The target is a bacterial aspartyl protease: MGITNATLKMKNPVDPSRIFEGIFLVDTGAQYSVLPRRVWEQLGLKPQRTQKFSLADGTVIERPIGSAFVEFKDVESATQVVLGEEGDSAILGVVTLETFGLVMNPFTRELLPAHLML

The starting antibody Fv, with heavy (HC) and light (LC) chains each numbered sequentially: VH: QVQLVQSGAEVKKPGASVKVSCKASGYTFTDYYIHWVRQAPGQGLEWMGLIYPGKGLTKYNEKFRGKATMTSDTSASTAYMELSSLRSDDTAVYYCARNDKGTVVPAYWGQGTTVTVSS VL: DIVMTQSPSTLSASVGDRVTITCKASQKVAIFLAWYQQKPGKAPKLLISDATTLQSGVPSRFSGSGSGTEFTLTISSLQPDDFATYFCQQYVQSPITFGQGTKLEIK

The predicted pose of the binder on its target:
């Protein structure tokens, strides 16, 4: 069993002093990264739009989307994030990975630069 | 209502320094970034860096590290950019700009300050 | 650095035309792309942020589209006031970078 986690910082894009550092589950099945309610409230993030999502059972939910800065391995990028609910996990999704040029190795489940995957 | 007013044009010789000011009004100065962007004659726009006056935090385009120094005076609601060791290719219009609410995007621009470096 | 490449470099069009300016990023920038208008001797004016979001006070004939690496600015019916140079700008990563500009000339 390989569960890929990454320690990273999330920051408020308009207030650089508002930072959250923590462990995120890498989920290549998720388009957007997800912040639990306690995290995005600590950051002071504001919704910019609403996105519909389909759950595994076919249920459609709506969640607010915001923007954050993410810092990982001394690189900082902007990313879109789902402003999640209290019970949601902290998730690192594909959109965020792509802005870092990263992929997950399907065999080792490690994050690697995309140009190094064959 | 948001307004950024920059200092006047400067003519300098190579090797000199210049300090451009950017006075902000119509908002809480410490709550927003100030970007600095330059435009050489007939050329496009080049981002030099930003400052967050509330915490004194700066981020520079590495091209300008050591050339440009960004500071602010929160009591005067004024941002500054100093350019050192001026060369003729530093001739440009220098803009300050405040970010939009909720995003880092430069949105409210000063009128620009022309710096001319000639021998 | 992320290179932003615009096309065309110069565009001539008549009042009432629909015009499209494109911007390509050298790597993915998601939606973190802005469009600016600049008239001679003036500071740039922000038109669009987050690829598609029109700034307050910008006429609805302006629209943005795209995500990832390819983006377009469209003016649906060109007006005399639209003579200007247009720049795209990414803000996904430092340094913030601009496209080289597209000069729109009105015949």
């Amino acid at each position: 069993m390989g569960i890929t986690n990454a320690t990273l910082k999330m920051k408020n894009p308009v207030d650089p002093s508002r930072i959250f550092e923590g462990i995120f589950l890498v989920d290549t099945g998720a388009q957007y990264s997800v912040l639990p309610r306690r995290v995005w409230e600590q950051l002071g993030l504001k919704p910019q739009r609403t996105q519909k999502f389909s759950l595994a059972d076919g249920t459609v939910i709506e969640r607010p989307i915001g923007s954050a800065f993410v810092e990982f391995k001394d690189v900082e990028s902007a990313t879109q994030v789902v402003l999640g609910e209290e019970g949601d996990s902290a998730i690192l999704g594909v959109v965020t990975l792509e802005t870092f040029g990263l992929v997950m190795n399907p065999f080792t489940r490690e994050l690697l630069p995309a140009h190094l995957m064959l | 209502q948001v307004q950024l007013v920059q200092s006047g044009a400067e003519v300098k010789k190579p090797g000199a320094s210049v300090k451009v000011s950017c006075k902000a009004s119509g908002y809480t100065f410490t709550d927003y970034y100030i970007h600095w962007v330059r435009q050489a004659p007939g050329q496009g726009l080049e981002w030099m860096g930003l400052i967050y006056p509330g915490k004194g935090l700066t981020k520079y385009n590495e091209k300008f590290r050591g050339k440009a120094t960004m500071t602010s005076d929160t009591s005067a609601s004024t941002a500054y950019m100093e350019l050192s060791s001026l060369r003729s290719d530093d001739t440009a219009v220098y803009y300050c700009a405040r970010n939009d609410k909720g995003t880092v995007v430069p949105a409210y621009w000063g009128q620009g300050t022309t710096v001319t470096v000639s021998s | 650095d992320i290179v932003m490449t615009q096309s065309p470099s110069t565009l001539s069009a008549s009042v009432g035309d629909r015009v499209t300016i494109t911007c390509k990023a050298s790597q993915k920038v998601a939606i973190f792309l802005a469009w600016y208008q600049q008239k001679p001797g003036k500071a740039p004016k922000l038109l669009i942020s987050d690829a598609t979001t029109l700034q307050s006070g910008v006429p609805s004939r302006f629209s943005g589209s795209g995500s990832g690496t390819e983006f377009t600015l469209t003016i649906s019916s060109l007006q005399p006031d639209d003579f200007a140079t247009y720049f795209c700008q990414q803000y996904v990563q430092s340094p913030i970078t601009f496209g080289q500009g597209t000069k729109l000339e009105i015949k």

All structures and binding changes here come from computational prediction, not from lab measurements.

Trial 1 is HC Y33A/LC A30D. HC Y33, in CDR-H1, lies against target P13, V14 and P16 and hydrogen-bonds to the P13 backbone, while LC A30, in CDR-L1, only grazes target Q80, V95 and T99. In simulations, the variant is predicted to bind more favorably than the start and becomes the running best. LC D30 hydrogen-bonds to target Q80. HC A33 makes no lasting contact, but HC Y52 takes over the bond to target P13 and the contact with V14. That compensation may make the tyrosine expendable, though neither mutation can be credited alone.

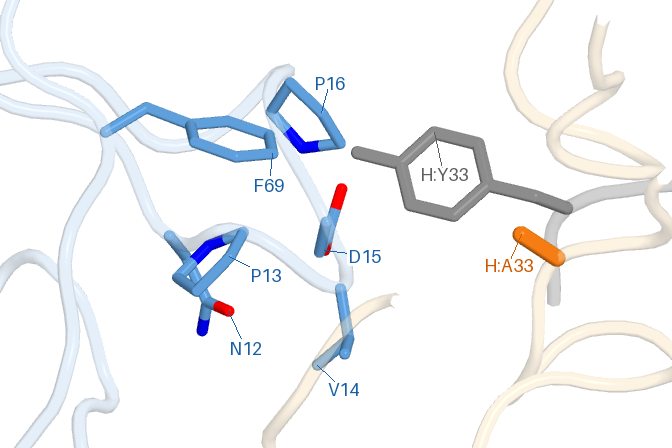
HC Y33A, with the old side chain gray, the new one orange, and target residues including P13, V14 and P16 blue. Throughout, dashed lines are the polar contacts of just the one model drawn; the text follows the consensus of the predictions, so the two can differ.

Trial 2 is LC V29I, at a CDR-L1 position with no stable target contact. Predicted engagement strengthens, and the mutation is kept. The isoleucine only brushes target T99, but LC D30 now meets target V95 and LC V92 regains contact with T99. The extra methyl group may help by adjusting how its neighbors sit.

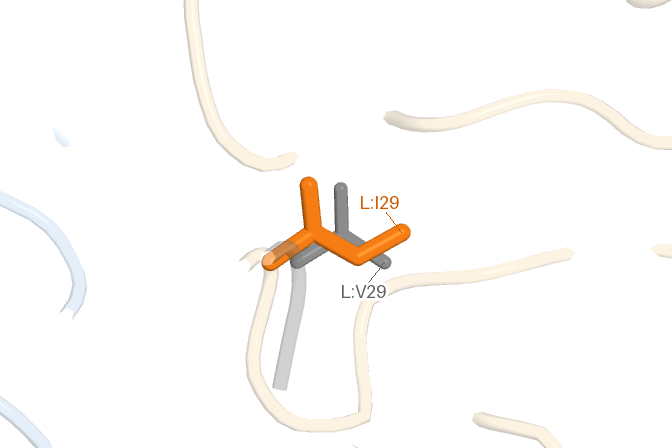
LC V29I, with no target residue near enough to draw.

Trial 3 is LC Y91D, replacing a CDR-L3 tyrosine that skims target A78. The prediction: a far worse binder, so the running best stands. The variant cannot be placed reliably on the target. So slight a contact hardly explains the loss, but the ring may support the surrounding loops in a way a small, charged aspartate cannot.

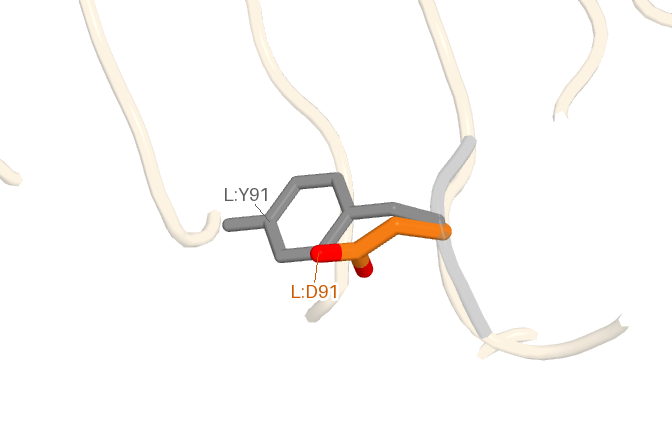
LC Y91D overlaid on the earlier design's pose, with no target residue in drawing range.

Trial 4 is LC D30L, where the aspartate hydrogen-bonds to target Q80 and rests against Q80 and V95. As for this variant, it is expected to bind more loosely, and the aspartate stays. Leucine keeps only the V95 contact, and LC K28 loses its packing against target E98. The likely cost is that a hydrocarbon side chain cannot hydrogen-bond to the glutamine's amide.

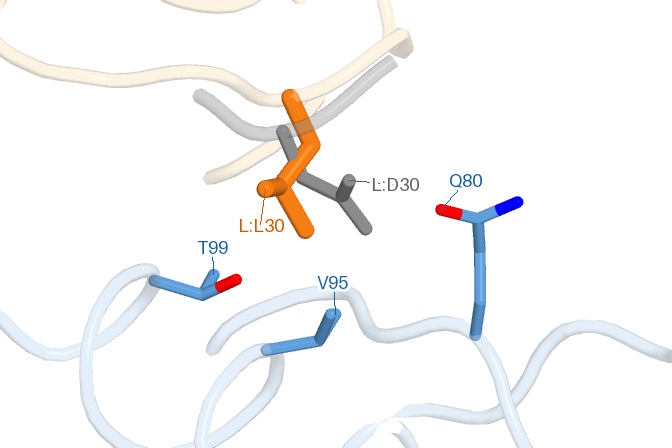
LC D30L beside target Q80, V95 and T99.

Trial 5 is LC Q93A, in CDR-L3, where the glutamine hydrogen-bonds to target S77 and the T99 backbone. In the modelled complex, the variant is predicted to bind less favorably than the running best and is dropped. Alanine manages only a glancing contact with target E76, and is probably too short to fill the space beside S77.

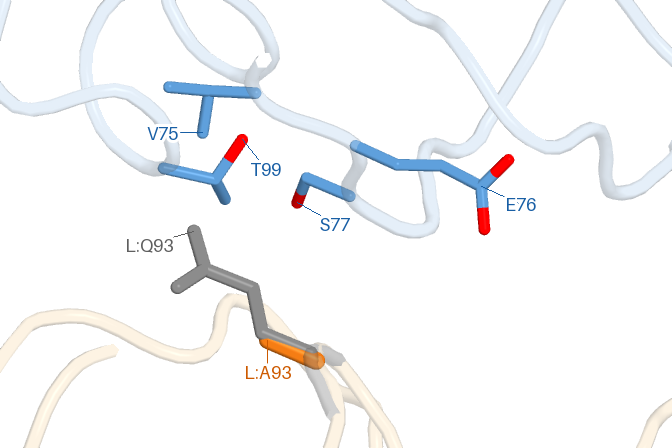
LC Q93A with target E76, S77 and T99.

Trial 6 is HC K55N/LC K28D. HC K55, in CDR-H2, leans on target D15, and LC K28, in CDR-L1, forms a salt bridge with target E98. Computed engagement falls sharply, and both lysines stay. No dependable binding geometry emerges. Removing positive charge near two acidic residues, and putting a carboxylate opposite one, is a plausible cause, but the mutations' shares cannot be separated.

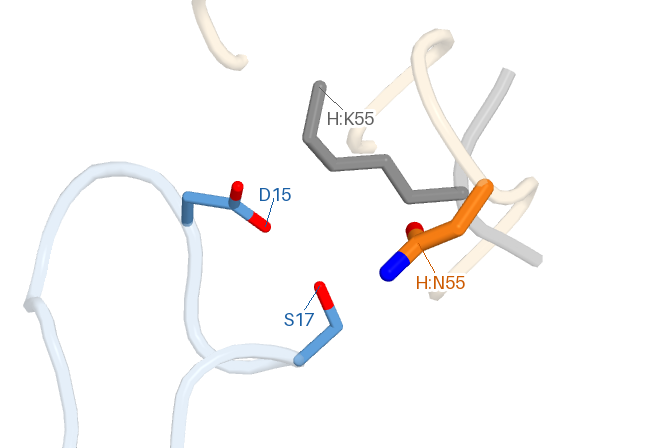
HC K55N overlaid on the earlier design's pose, near target D15 and S17.

Trial 7 is LC I96Y, at a CDR-L3 position that makes no consistent contact with the target. The prediction: a better binder, which becomes the running best. The tyrosine just reaches target F69, so direct contacts explain little. Its larger ring may fill space between the two antibody domains and steady the loops.

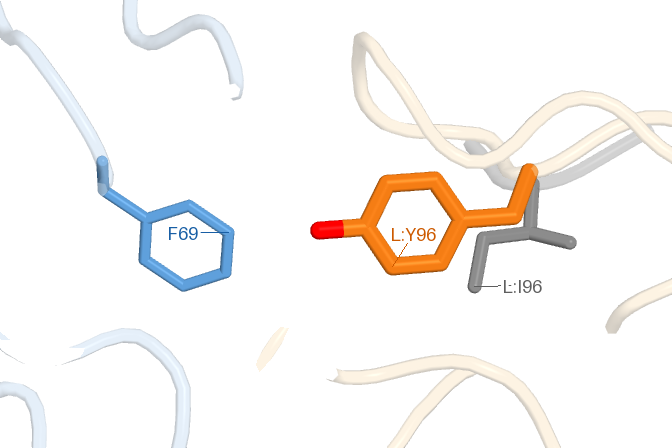
LC I96Y next to target F69.

Trial 8 is HC N99M/LC Q93I. HC N99, in CDR-H3, grazes target V14, while LC Q93 sits against target S77 and bonds to the T99 backbone. With this pair, the Fv is predicted to bind about as tightly as the running best, and neither mutation is kept. HC M99 and HC Y32 now press against target V14, and LC I93 keeps the S77 contact without the hydrogen bond. Either added packing offsets the lost bond, or bulk is what matters most at LC 93.

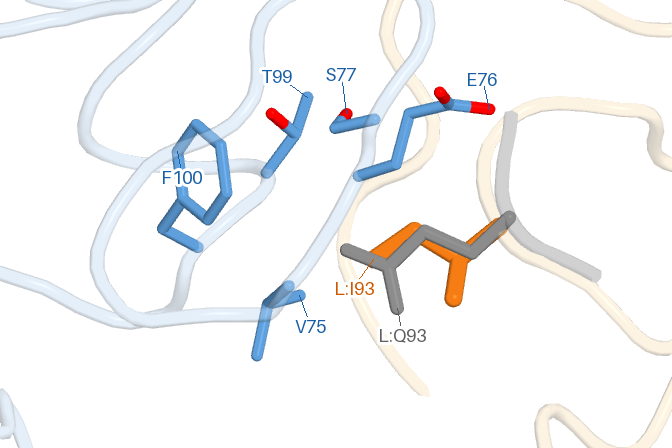
LC Q93I among target E76, S77, T99 and F100.

Trial 9 is HC L57Y, replacing a CDR-H2 leucine that covers target P16 and S17. In the modelled complex, the variant binds about as favorably as the running best, so leucine remains. Tyrosine holds on to target P16 and trades the S17 contact for a hydrogen bond to E76, apparently an even exchange.

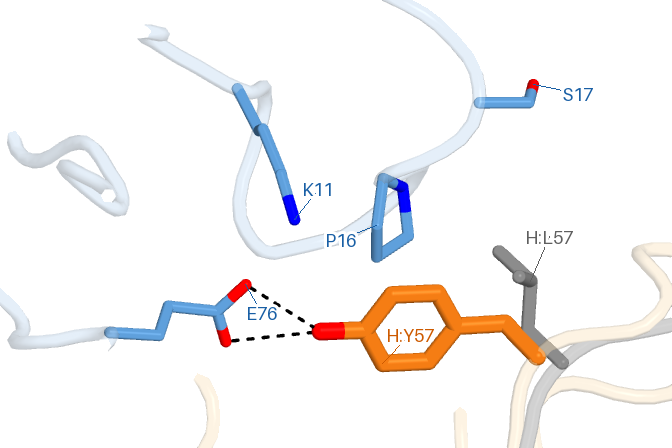
HC L57Y with target P16, S17 and E76.

Trial 10 is HC Y52W, in CDR-H2, where the tyrosine bonds to the target P13 backbone and lies over V14 and P16. Modelled engagement is essentially unchanged, as is the running best. Tryptophan preserves those interactions and adds target F69, while HC V104 gains contact with target P13. Both side chains offer an aromatic face and a hydrogen-bond donor, which may be all this spot needs.

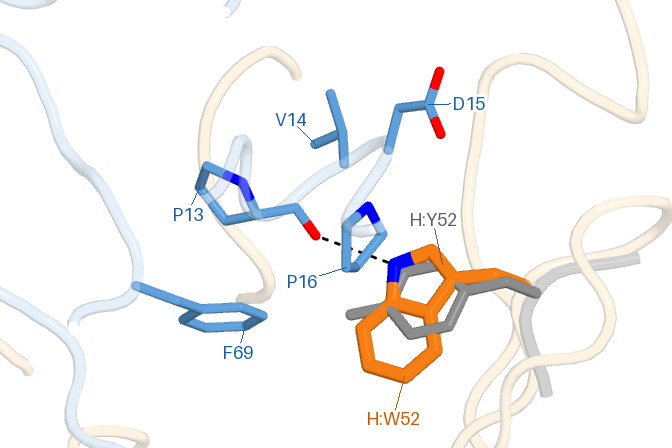
HC Y52W against target P13, V14, P16 and F69.

Trial 11 is LC K28R, at the lysine paired with target E98. The prediction: no real change in binding, and lysine is retained. Arginine makes the same salt bridge and packing contact, suggesting that the positive charge matters more than which side chain carries it.

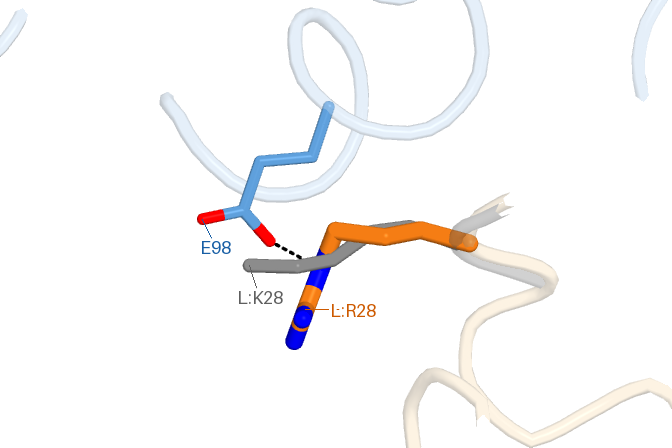
LC K28R facing target E98.

Trial 12 is HC Y52M/LC F32D. HC Y52 contacts target P13, V14 and P16, while LC F32, in CDR-L1, lies along target strand residues A78, T79 and Q80. This combination is expected to bind far more loosely and is discarded. The model finds no convincing placement for it. Losing an aromatic ring from each of two patches probably costs too much packing, though either mutation could dominate.

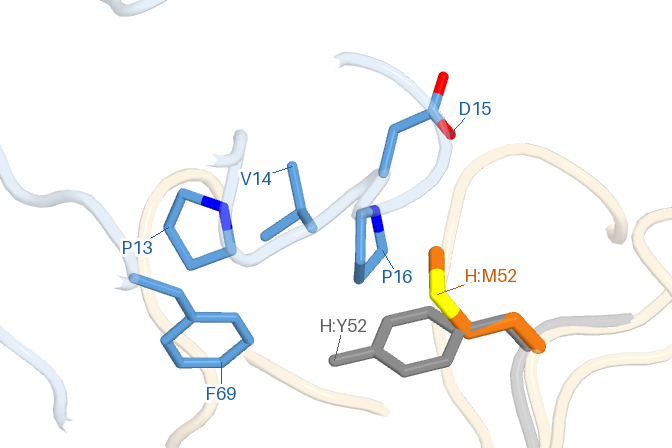
HC Y52M overlaid on the earlier design's pose, with target P13, V14 and P16.

Trial 13 is HC L57S/LC F32N, replacing the leucine on target P16 and S17 and the phenylalanine on target A78 to Q80. In the simulated complex, the variant is predicted to bind less favorably than the running best and is not carried forward. HC S57 loses steady contact. LC N32 bonds to the target A78 backbone but no longer covers T79 or Q80, and LC D30 lets go of Q80 too. HC K55 shifts from target D15 to S17, and the HC K101 backbone bonds to target Q48. The new polar contacts seem not to repay what the pair gives up.

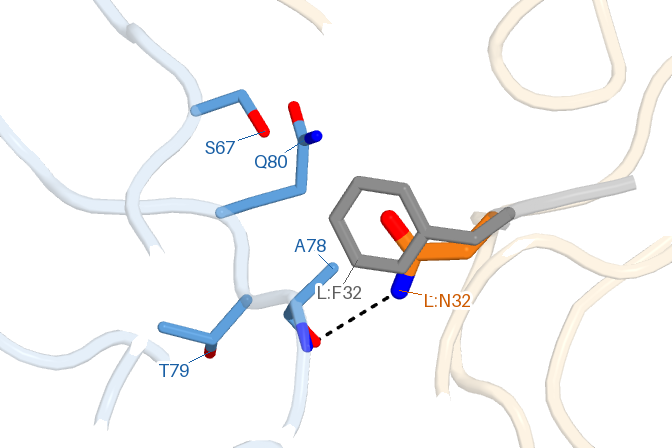
LC F32N alongside target S67, A78, T79 and Q80.

Trial 14 is HC D100S, at a CDR-H3 residue in faint contact with target V14. Predicted engagement holds about level, leaving the running best in place. Serine touches V14 just as lightly, so the charge here appears to contribute little.

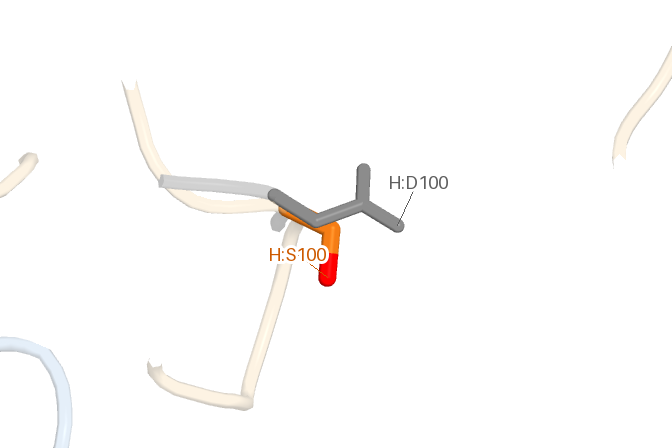
HC D100S, with no target residue close enough to show.

The overall best is the trial 7 design, carrying HC Y33A and LC V29I/A30D/I96Y, and it is predicted to bind far better than the start: VH: QVQLVQSGAEVKKPGASVKVSCKASGYTFTDYAIHWVRQAPGQGLEWMGLIYPGKGLTKYNEKFRGKATMTSDTSASTAYMELSSLRSDDTAVYYCARNDKGTVVPAYWGQGTTVTVSS VL: DIVMTQSPSTLSASVGDRVTITCKASQKIDIFLAWYQQKPGKAPKLLISDATTLQSGVPSRFSGSGSGTEFTLTISSLQPDDFATYFCQQYVQSPYTFGQGTKLEIK

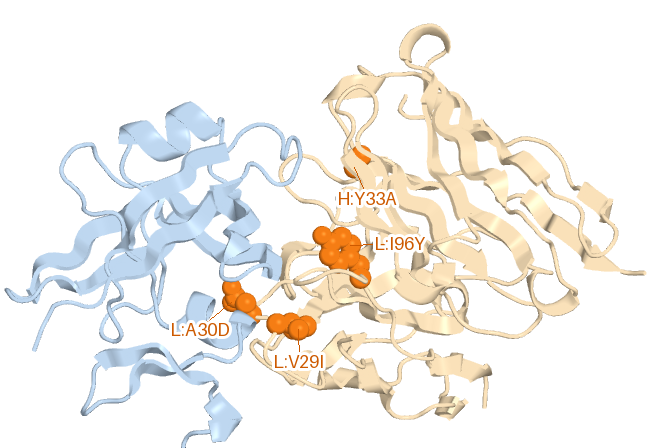
The whole final complex, with the target pale blue, the binder pale orange, and side chains that differ from the start as orange spheres.

The predictions favor a binder that covers both the target's P13 to S17 loop and its E76 to Q80 strand. On the loop, that means an aromatic hydrogen-bond donor at HC 52 (Y or W) and a sizeable side chain at HC 57 (L or Y). On the strand, they favor phenylalanine at LC 32, a polar partner for target Q80 at LC 30, and more than alanine at LC 93. LC V92 on target A78, LC I31 on target Q80 and HC V104 on target F69 also contribute contacts, though none is varied.

Around these patches, the models pair positive side chains at LC 28, HC 55 and HC 59 with target E98, D15 and E76, respectively. They also prefer LC I29, Y91 and Y96, despite little direct contact. They argue against stripping out those positive charges, removing the hydrogen bond at LC 30, or exchanging aromatic rings in and beside the interface for small polar or acidic residues.